# Mutating a minibinder against a PaREP1 family protein

The target is a PaREP1 family protein from Vulcanisaeta.

Target sequence: MGPDPISLVNTARRDLQTLVNLVSNYERTKDVTILSNIVKLSLSIYDNAINAFLAVKGIRVKDPEHMSQVAHDFIPSEVASADLRDFLIKCLSQTDCNDDYISARIGELGRLVDYVHSVSTHSAIHRGL

Starting binder: NKKIEKKIKLTKQYLPAIQDVIDFFEFLMNQGEGIYQETYQDLKQLYKKFQKKLKRLKKKLAQ

Predicted complex (target, then binder):
Amino acid sequence: MGPDPISLVNTARRDLQTLVNLVSNYERTKDVTILSNIVKLSLSIYDNAINAFLAVKGIRVKDPEHMSQVAHDFIPSEVASADLRDFLIKCLSQTDCNDDYISARIGELGRLVDYVHSVSTHSAIHRGL
Amino acid sequence: NKKIEKKIKLTKQYLPAIQDVIDFFEFLMNQGEGIYQETYQDLKQLYKKFQKKLKRLKKKLAQ
């Protein structure tokens, strides 16, 4: 039995507030340790949101290593691009993670979380019937 | 040369940061099932890529 999808999305929403502060701090300092914390938190937010979405939609993924690929078959591309996770991982490999670009992709992550929260809340209301 | 040495320094700087993220996801995986497995594997692959990059850069510097 996997984690509760409402709990996953609520954790992701709470962590998103912290992530915004980390990004601001990184832009001022360019400290790689802040960047690693941005990557830790953004990837955990992403994974929590994706797994909450799959659970709410009742989509079973037999291979855990393909969860994001399956989820993006069902998530509108205007909400979040399928390459978002790859960007977040590869930001550590960039010597200068462009501040405007990282802010845009963190905004995209926020839209993904909001979308999953909306889907999760709508499903929970109907489940109460 | 100075360009290669700068690349070596940056690559050495990023390896501990990537390992720190891997350690974080190992901790998360100990608490959850496979919801973090995809990201964990991709981070390990990134670490290996950086190790290979560092090895290549050191070889070029020695020439």
């Amino acid at each position: 039995m996997g984690p509760d999808p409402i709990s996953l999305v609520n954790t992701a929403r709470r962590d998103l507030q912290t992530l915004v502060n980390l990004v601001s701090n990184y832009e001022r300092t360019k400290d790689v340790t802040i960047l690693s914390n941005i990557v830790k938190l953004s990837l955990s937010i992403y994974d929590n949101a994706i797994n909450a979405f799959l659970a709410v939609k009742g989509i079973r993924v037999k291979d855990p290593e393909h969860m994001s690929q399956v989820a993006h078959d069902f998530i509108p591309s205007e909400v979040a691009s399928a390459d978002l996770r790859d960007f977040l991982i590869k930001c550590l490999s960039q010597t200068d993670c462009n501040d405007d670009y990282i802010s845009a992709r963190i905004g995209e992550l926020g839209r993904l979380v909001d979308y999953v929260h909306s889907v999760s809340t709508h499903s929970a209301i109907h489940r109460g019937l | 040369n100075k360009k290669i040495e700068k690349k070596i320094k940056l690559t050495k700087q990023y390896l501990p940061a990537i390992q720190d993220v891997i350690d974080f996801f190992e901790f998360l995986m100990n608490q959850g099932e496979g919801i973090y497995q995809e990201t964990y594997q991709d981070l390990k692959q990134l670490y290996k890529k950086f190790q290979k990059k560092l090895k290549r850069l050191k070889k070029k510097l020695a020439q």

All structures and outcomes here are computed predictions, not measurements.

1. Binder I35, in helix 2, touches target N51 and hydrogen-bonds to it through the backbone. Is I35V harmful or helpful to the complex? Result: predicted to be harmful. Valine touches target N51 and M67, but the hydrogen bond is gone, perhaps because the shorter side chain seats the backbone differently. The starting binder remains the template, the best design so far.

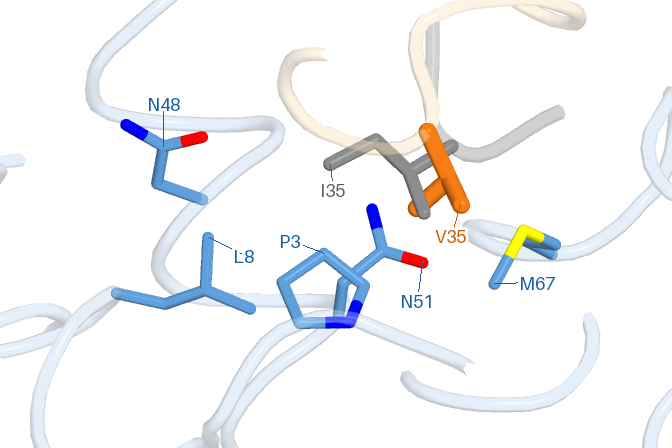
I35V near target N51 and M67, with the old side chain gray, the new one orange and target residues blue. Here and below, any dashes link polar atoms that lie close in one sampled model; the text goes by what most predictions agree on, which may be fewer bonds.

2. Binder F24, in helix 1, rests against target K40. How would F24L change the interaction? Result: it is predicted to weaken it greatly. Leucine still meets K40, but binder L10 and Y14 lose target T95. A broad ring may cover the lysine's hydrocarbon stem better.

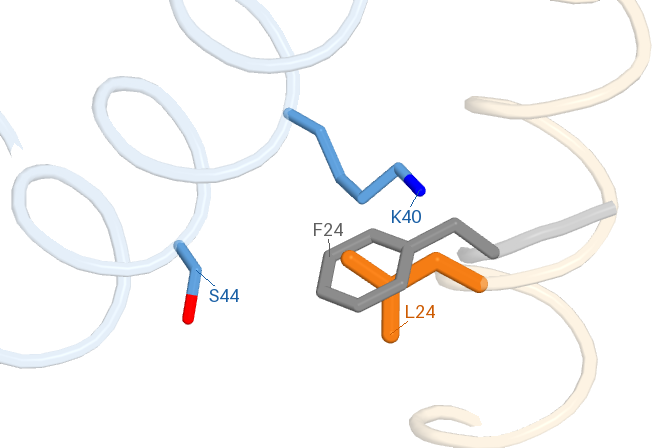
F24L beside target K40 and S44.

3. Binder I35 meets target N51, while L46, also in helix 2, grazes target I89, L92 and S93. Would I35Y/L46S improve on the template? Result: no, a large predicted setback. The binder repositions, with Y35 on target P64 and S46 on target S93, and helix 1 sheds contacts. Either mutation could be responsible.

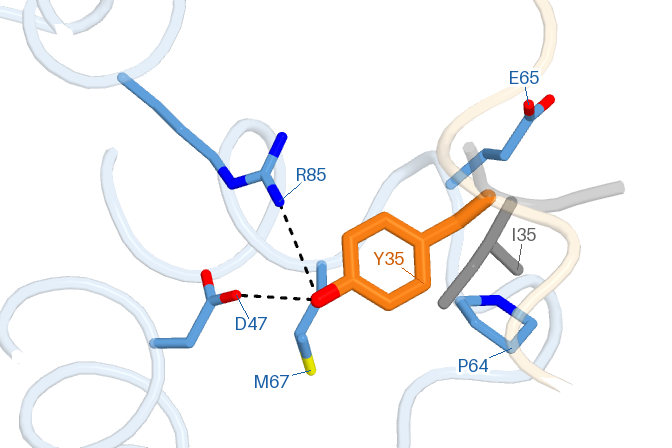
I35Y near target P64, with the old binder overlaid on the new pose.

4. In binder helix 2, Q37 touches target P64 and E65, and T39 touches target L43 and hydrogen-bonds to target D47. Does Q37K/T39G help or harm the complex? Result: it is predicted to harm it severely. The mutant cannot be placed reliably, so its contacts are unknown. Glycine removes threonine's hydroxyl and tends to destabilize helices, though Q37K may contribute too.

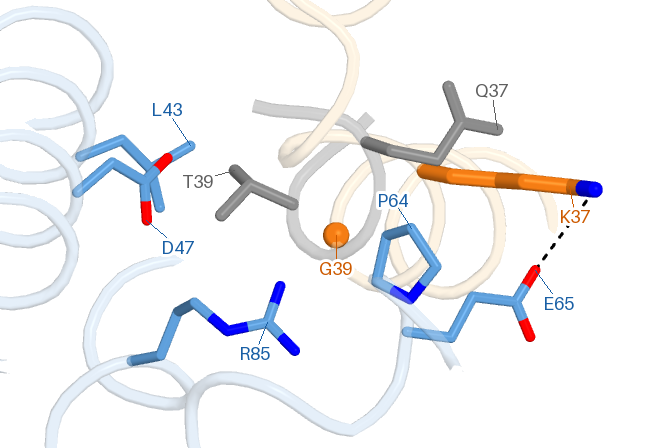
Q37K/T39G with target L43, D47, P64 and E65.

5. Binder I35 contacts target N51. Nearby, binder E38 touches target E65, hydrogen-bonds to target S68 and forms a salt bridge with target R85. What would I35T/E38Q do to binding? Result: much weaker binding is expected. T35 touches target D47 and N51, while Q38 hydrogen-bonds to target E65, S68 and Q69. The salt bridge goes, but lost hydrophobic bulk at position 35 could also explain the drop.

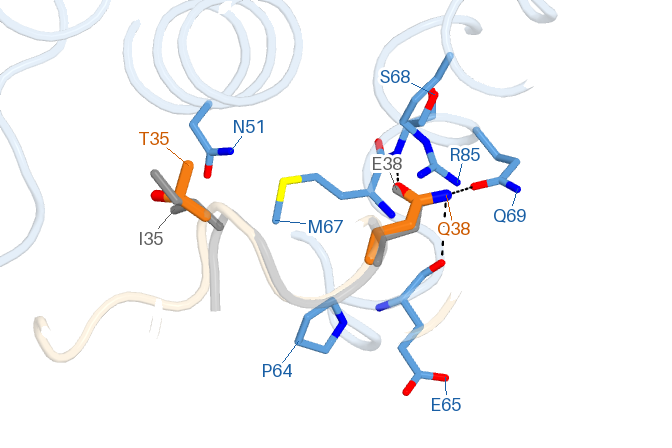
I35T/E38Q among target N51, E65, S68, Q69 and R85.

6. Binder Y14, in helix 1, touches target V32 and hydrogen-bonds to the backbone of target T95, while binder E38 engages target E65, S68 and R85. Would switching to Y14I/E38V improve the design? Result: yes, a predicted improvement, and this becomes the template. I14 meets target S93, V38 lies against target P64 and E65, and binder Y36 gains target S44. Removing a negative charge beside target E65 may outweigh the lost salt bridge, but neither mutation is tested alone.

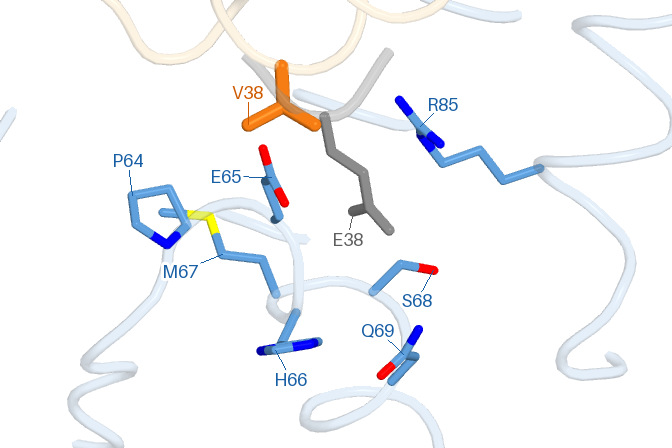
E38V near target P64, E65, S68 and R85.

7. Binder D42, in helix 2, forms a salt bridge with target R85. Is D42Y helpful or harmful? Result: very harmful, by prediction. Tyrosine hydrogen-bonds to target D86 and touches target I89, while binder V38 loses target E65. The new contacts apparently cannot replace the charge pair.

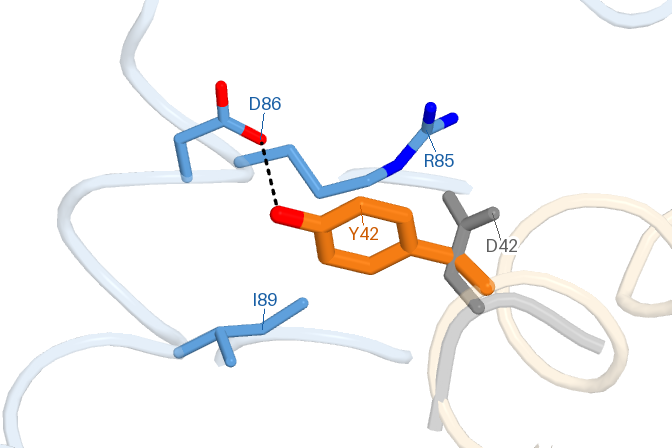
D42Y beside target R85, D86 and I89.

8. Binder F25, in helix 1, lies against target L43 and S44. How would F25L affect the interaction? Result: it would weaken it sharply in the model. Leucine only brushes target L43, the binder moves, and its I35 and Y36 lose contacts. The larger ring probably helps hold the binder in position.

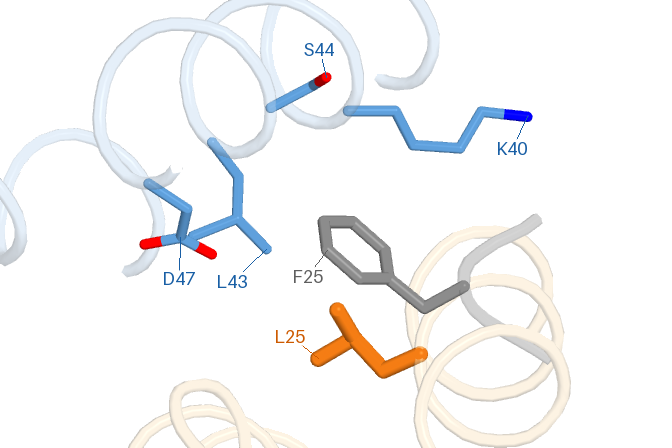
F25L facing target L43 and S44.

9. Binder F50, in helix 2, touches target S93. Would F50Q make a better template? Result: yes, a predicted improvement, and it is carried forward. Glutamine hardly reaches S93, but binder D20, E33 and L43 gain packing against target K40, P3 and L43, respectively, while binder V21 loses target L92. Removing the ring may let the binder settle better elsewhere.

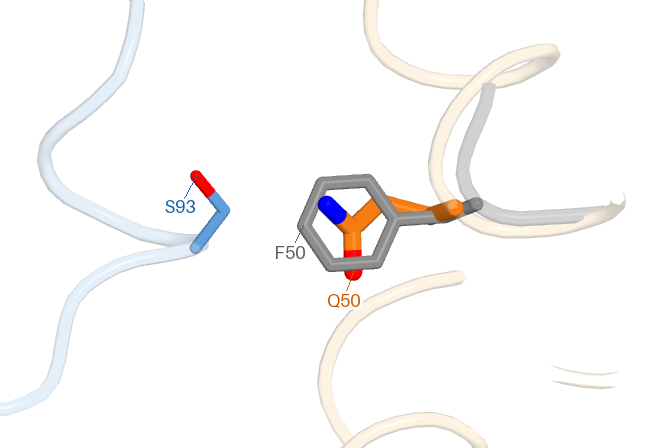
F50Q next to target S93.

10. Binder F24 rests on target K40, and binder I35 now touches target L8 and N51. Is F24W/I35V harmful or helpful? Result: modelled as harmful. W24 keeps target K40, V35 trades target L8 for P3, and binder E33 loses target P3. Mutant 1 makes valine the likelier cause.

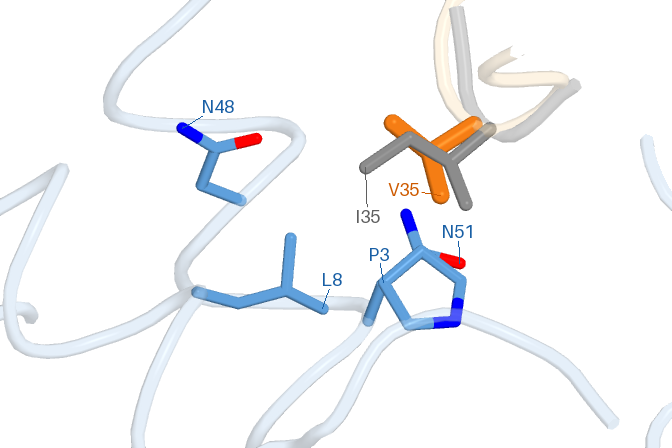
I35V among target P3, L8, N48 and N51.

11. Binder T39 touches target L43 and now hydrogen-bonds to target D47 and R85. How would T39Q change binding? Result: it is predicted to weaken it substantially. Glutamine keeps only R85 of those partners, and the binder sits differently, with several helix 1 contacts rearranged. The longer side chain probably cannot fit where threonine does.

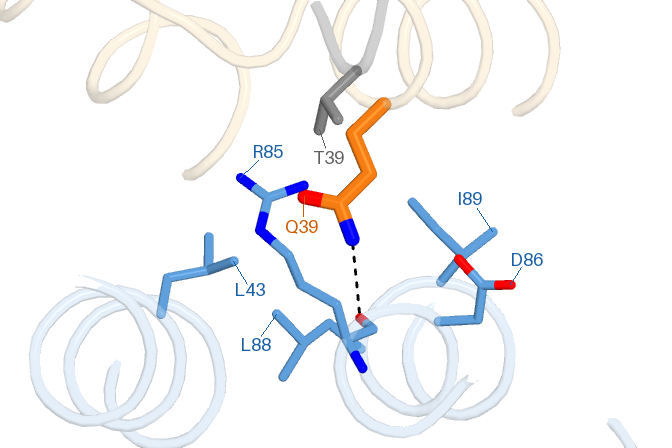
T39Q near target L43 and R85, with the old binder overlaid on the new pose.

12. Binder D42 still pairs with target R85. Would D42W improve on the template? Result: no, a major computed setback. Tryptophan spreads across target R85, D86 and I89, but forms no salt bridge. As with tyrosine, bulk seems a poor substitute for negative charge.

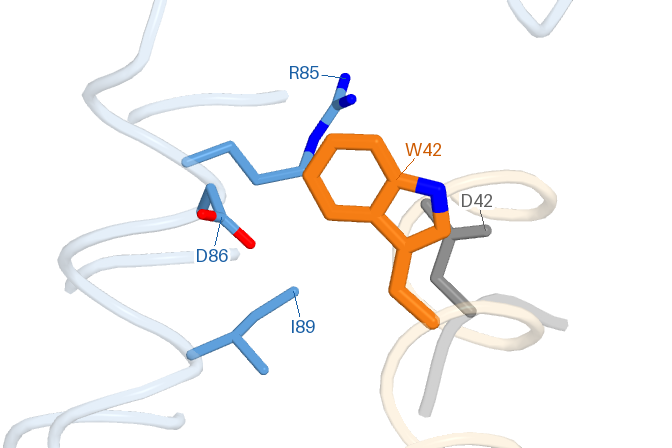
D42W beside target R85, D86 and I89.

13. Binder V38 touches target P64 and E65. Does V38L harm or help the complex? Result: neither; it is predicted to be roughly neutral, and the template stays. Leucine keeps target E65 and exchanges target P64 for R85, apparently an even trade.

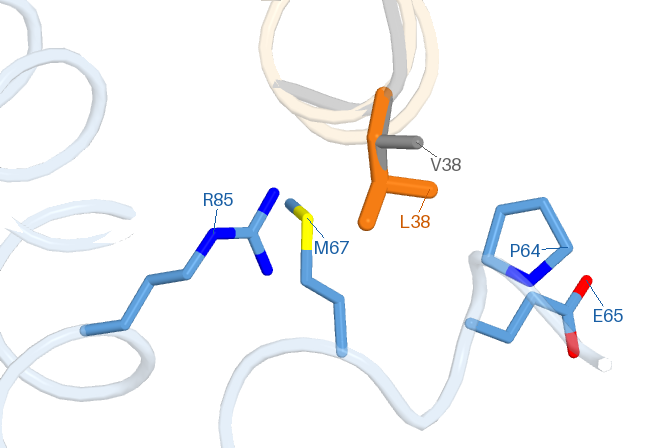
V38L among target P64, E65 and R85.

14. Binder V38 meets target P64 and E65, and binder T39 links target L43, D47 and R85. What would V38L/T39Q do to the interaction? Result: it is expected to weaken it greatly. The binder moves, leaving L38 without a lasting partner, while Q39 hydrogen-bonds to target R85 and D86 and touches target I89. The single mutants point to T39Q as the main cause.

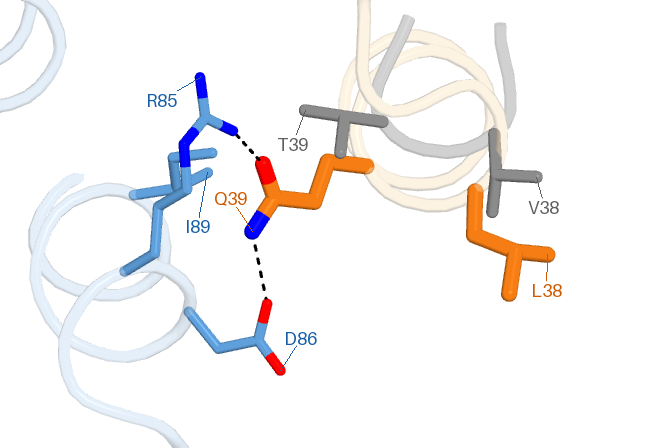
V38L/T39Q near target R85, D86 and I89, with the old binder overlaid on the new pose.

15. Binder I14 touches target S93, and binder F24 touches target K40. Would I14Y/F24W be an upgrade? Result: no, a lateral change by prediction, so it is not kept. Y14 contacts target V32, L35 and L92 and hydrogen-bonds to target N98, while W24 stays on target K40. Both mutations seem tolerated, although opposing effects could cancel.

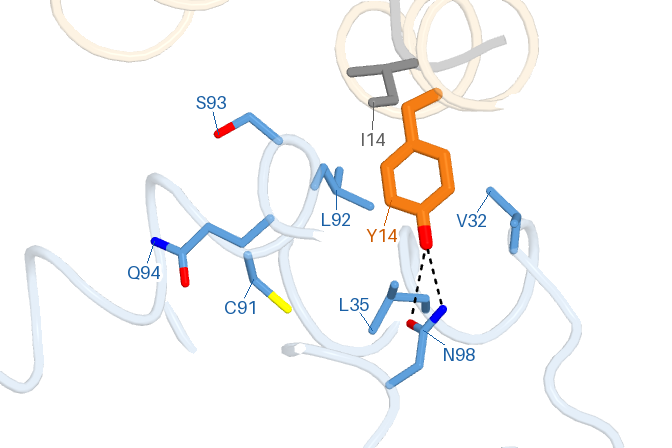
I14Y among target V32, L35, L92, S93 and N98.

16. Binder L28, in helix 1, only skims target S44. Is L28I harmful or helpful? Result: neither, with little predicted change, so the template stands. Isoleucine is just as loosely engaged with S44, which may explain why the swap matters little.

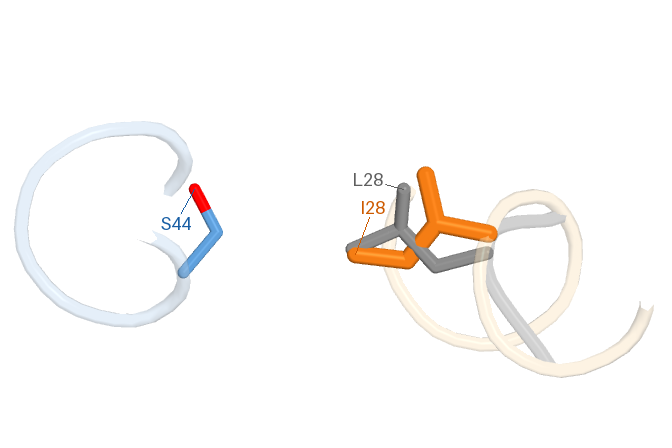
L28I next to target S44.

The best design is mutant 9, which carries Y14I/E38V/F50Q and is predicted to be far better than the starting binder.

Final binder: NKKIEKKIKLTKQILPAIQDVIDFFEFLMNQGEGIYQVTYQDLKQLYKKQQKKLKRLKKKLAQ

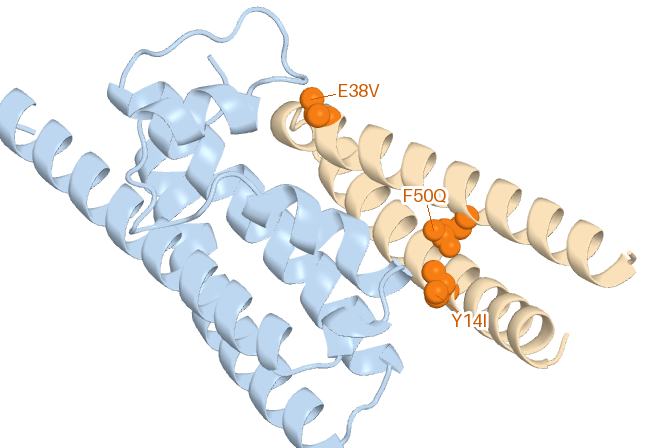
The final complex, with the target pale blue, the binder pale orange and the Y14I/E38V/F50Q side chains as orange spheres.

So what does this target want? The predictions favor a binder that engages it with both helices. On helix 1, they favor aromatic rings at position 24, against target K40, and position 25, against target L43 and S44. Leucine is a poor replacement at either. On helix 2, they favor isoleucine at 35 beside target L8 and N51, a compact threonine at 39 hydrogen-bonding to target D47 and R85, and a negatively charged aspartate at 42 paired with target R85.

Other modelled contacts are never tested by mutation. These include binder D20's salt bridge with target K40, binder Y36's hydrogen bond to target N48, and hydrophobic packing from binder A17, I18, V21 and L43.

There appears to be more freedom at binder position 38 (valine or leucine), 28 (leucine or isoleucine) and probably 14 (isoleucine or tyrosine), while glutamine is preferred to phenylalanine at 50. The predictions argue against shortening I35, lengthening T39 to glutamine or trading D42's charge for a large ring, even when the replacement makes new contacts.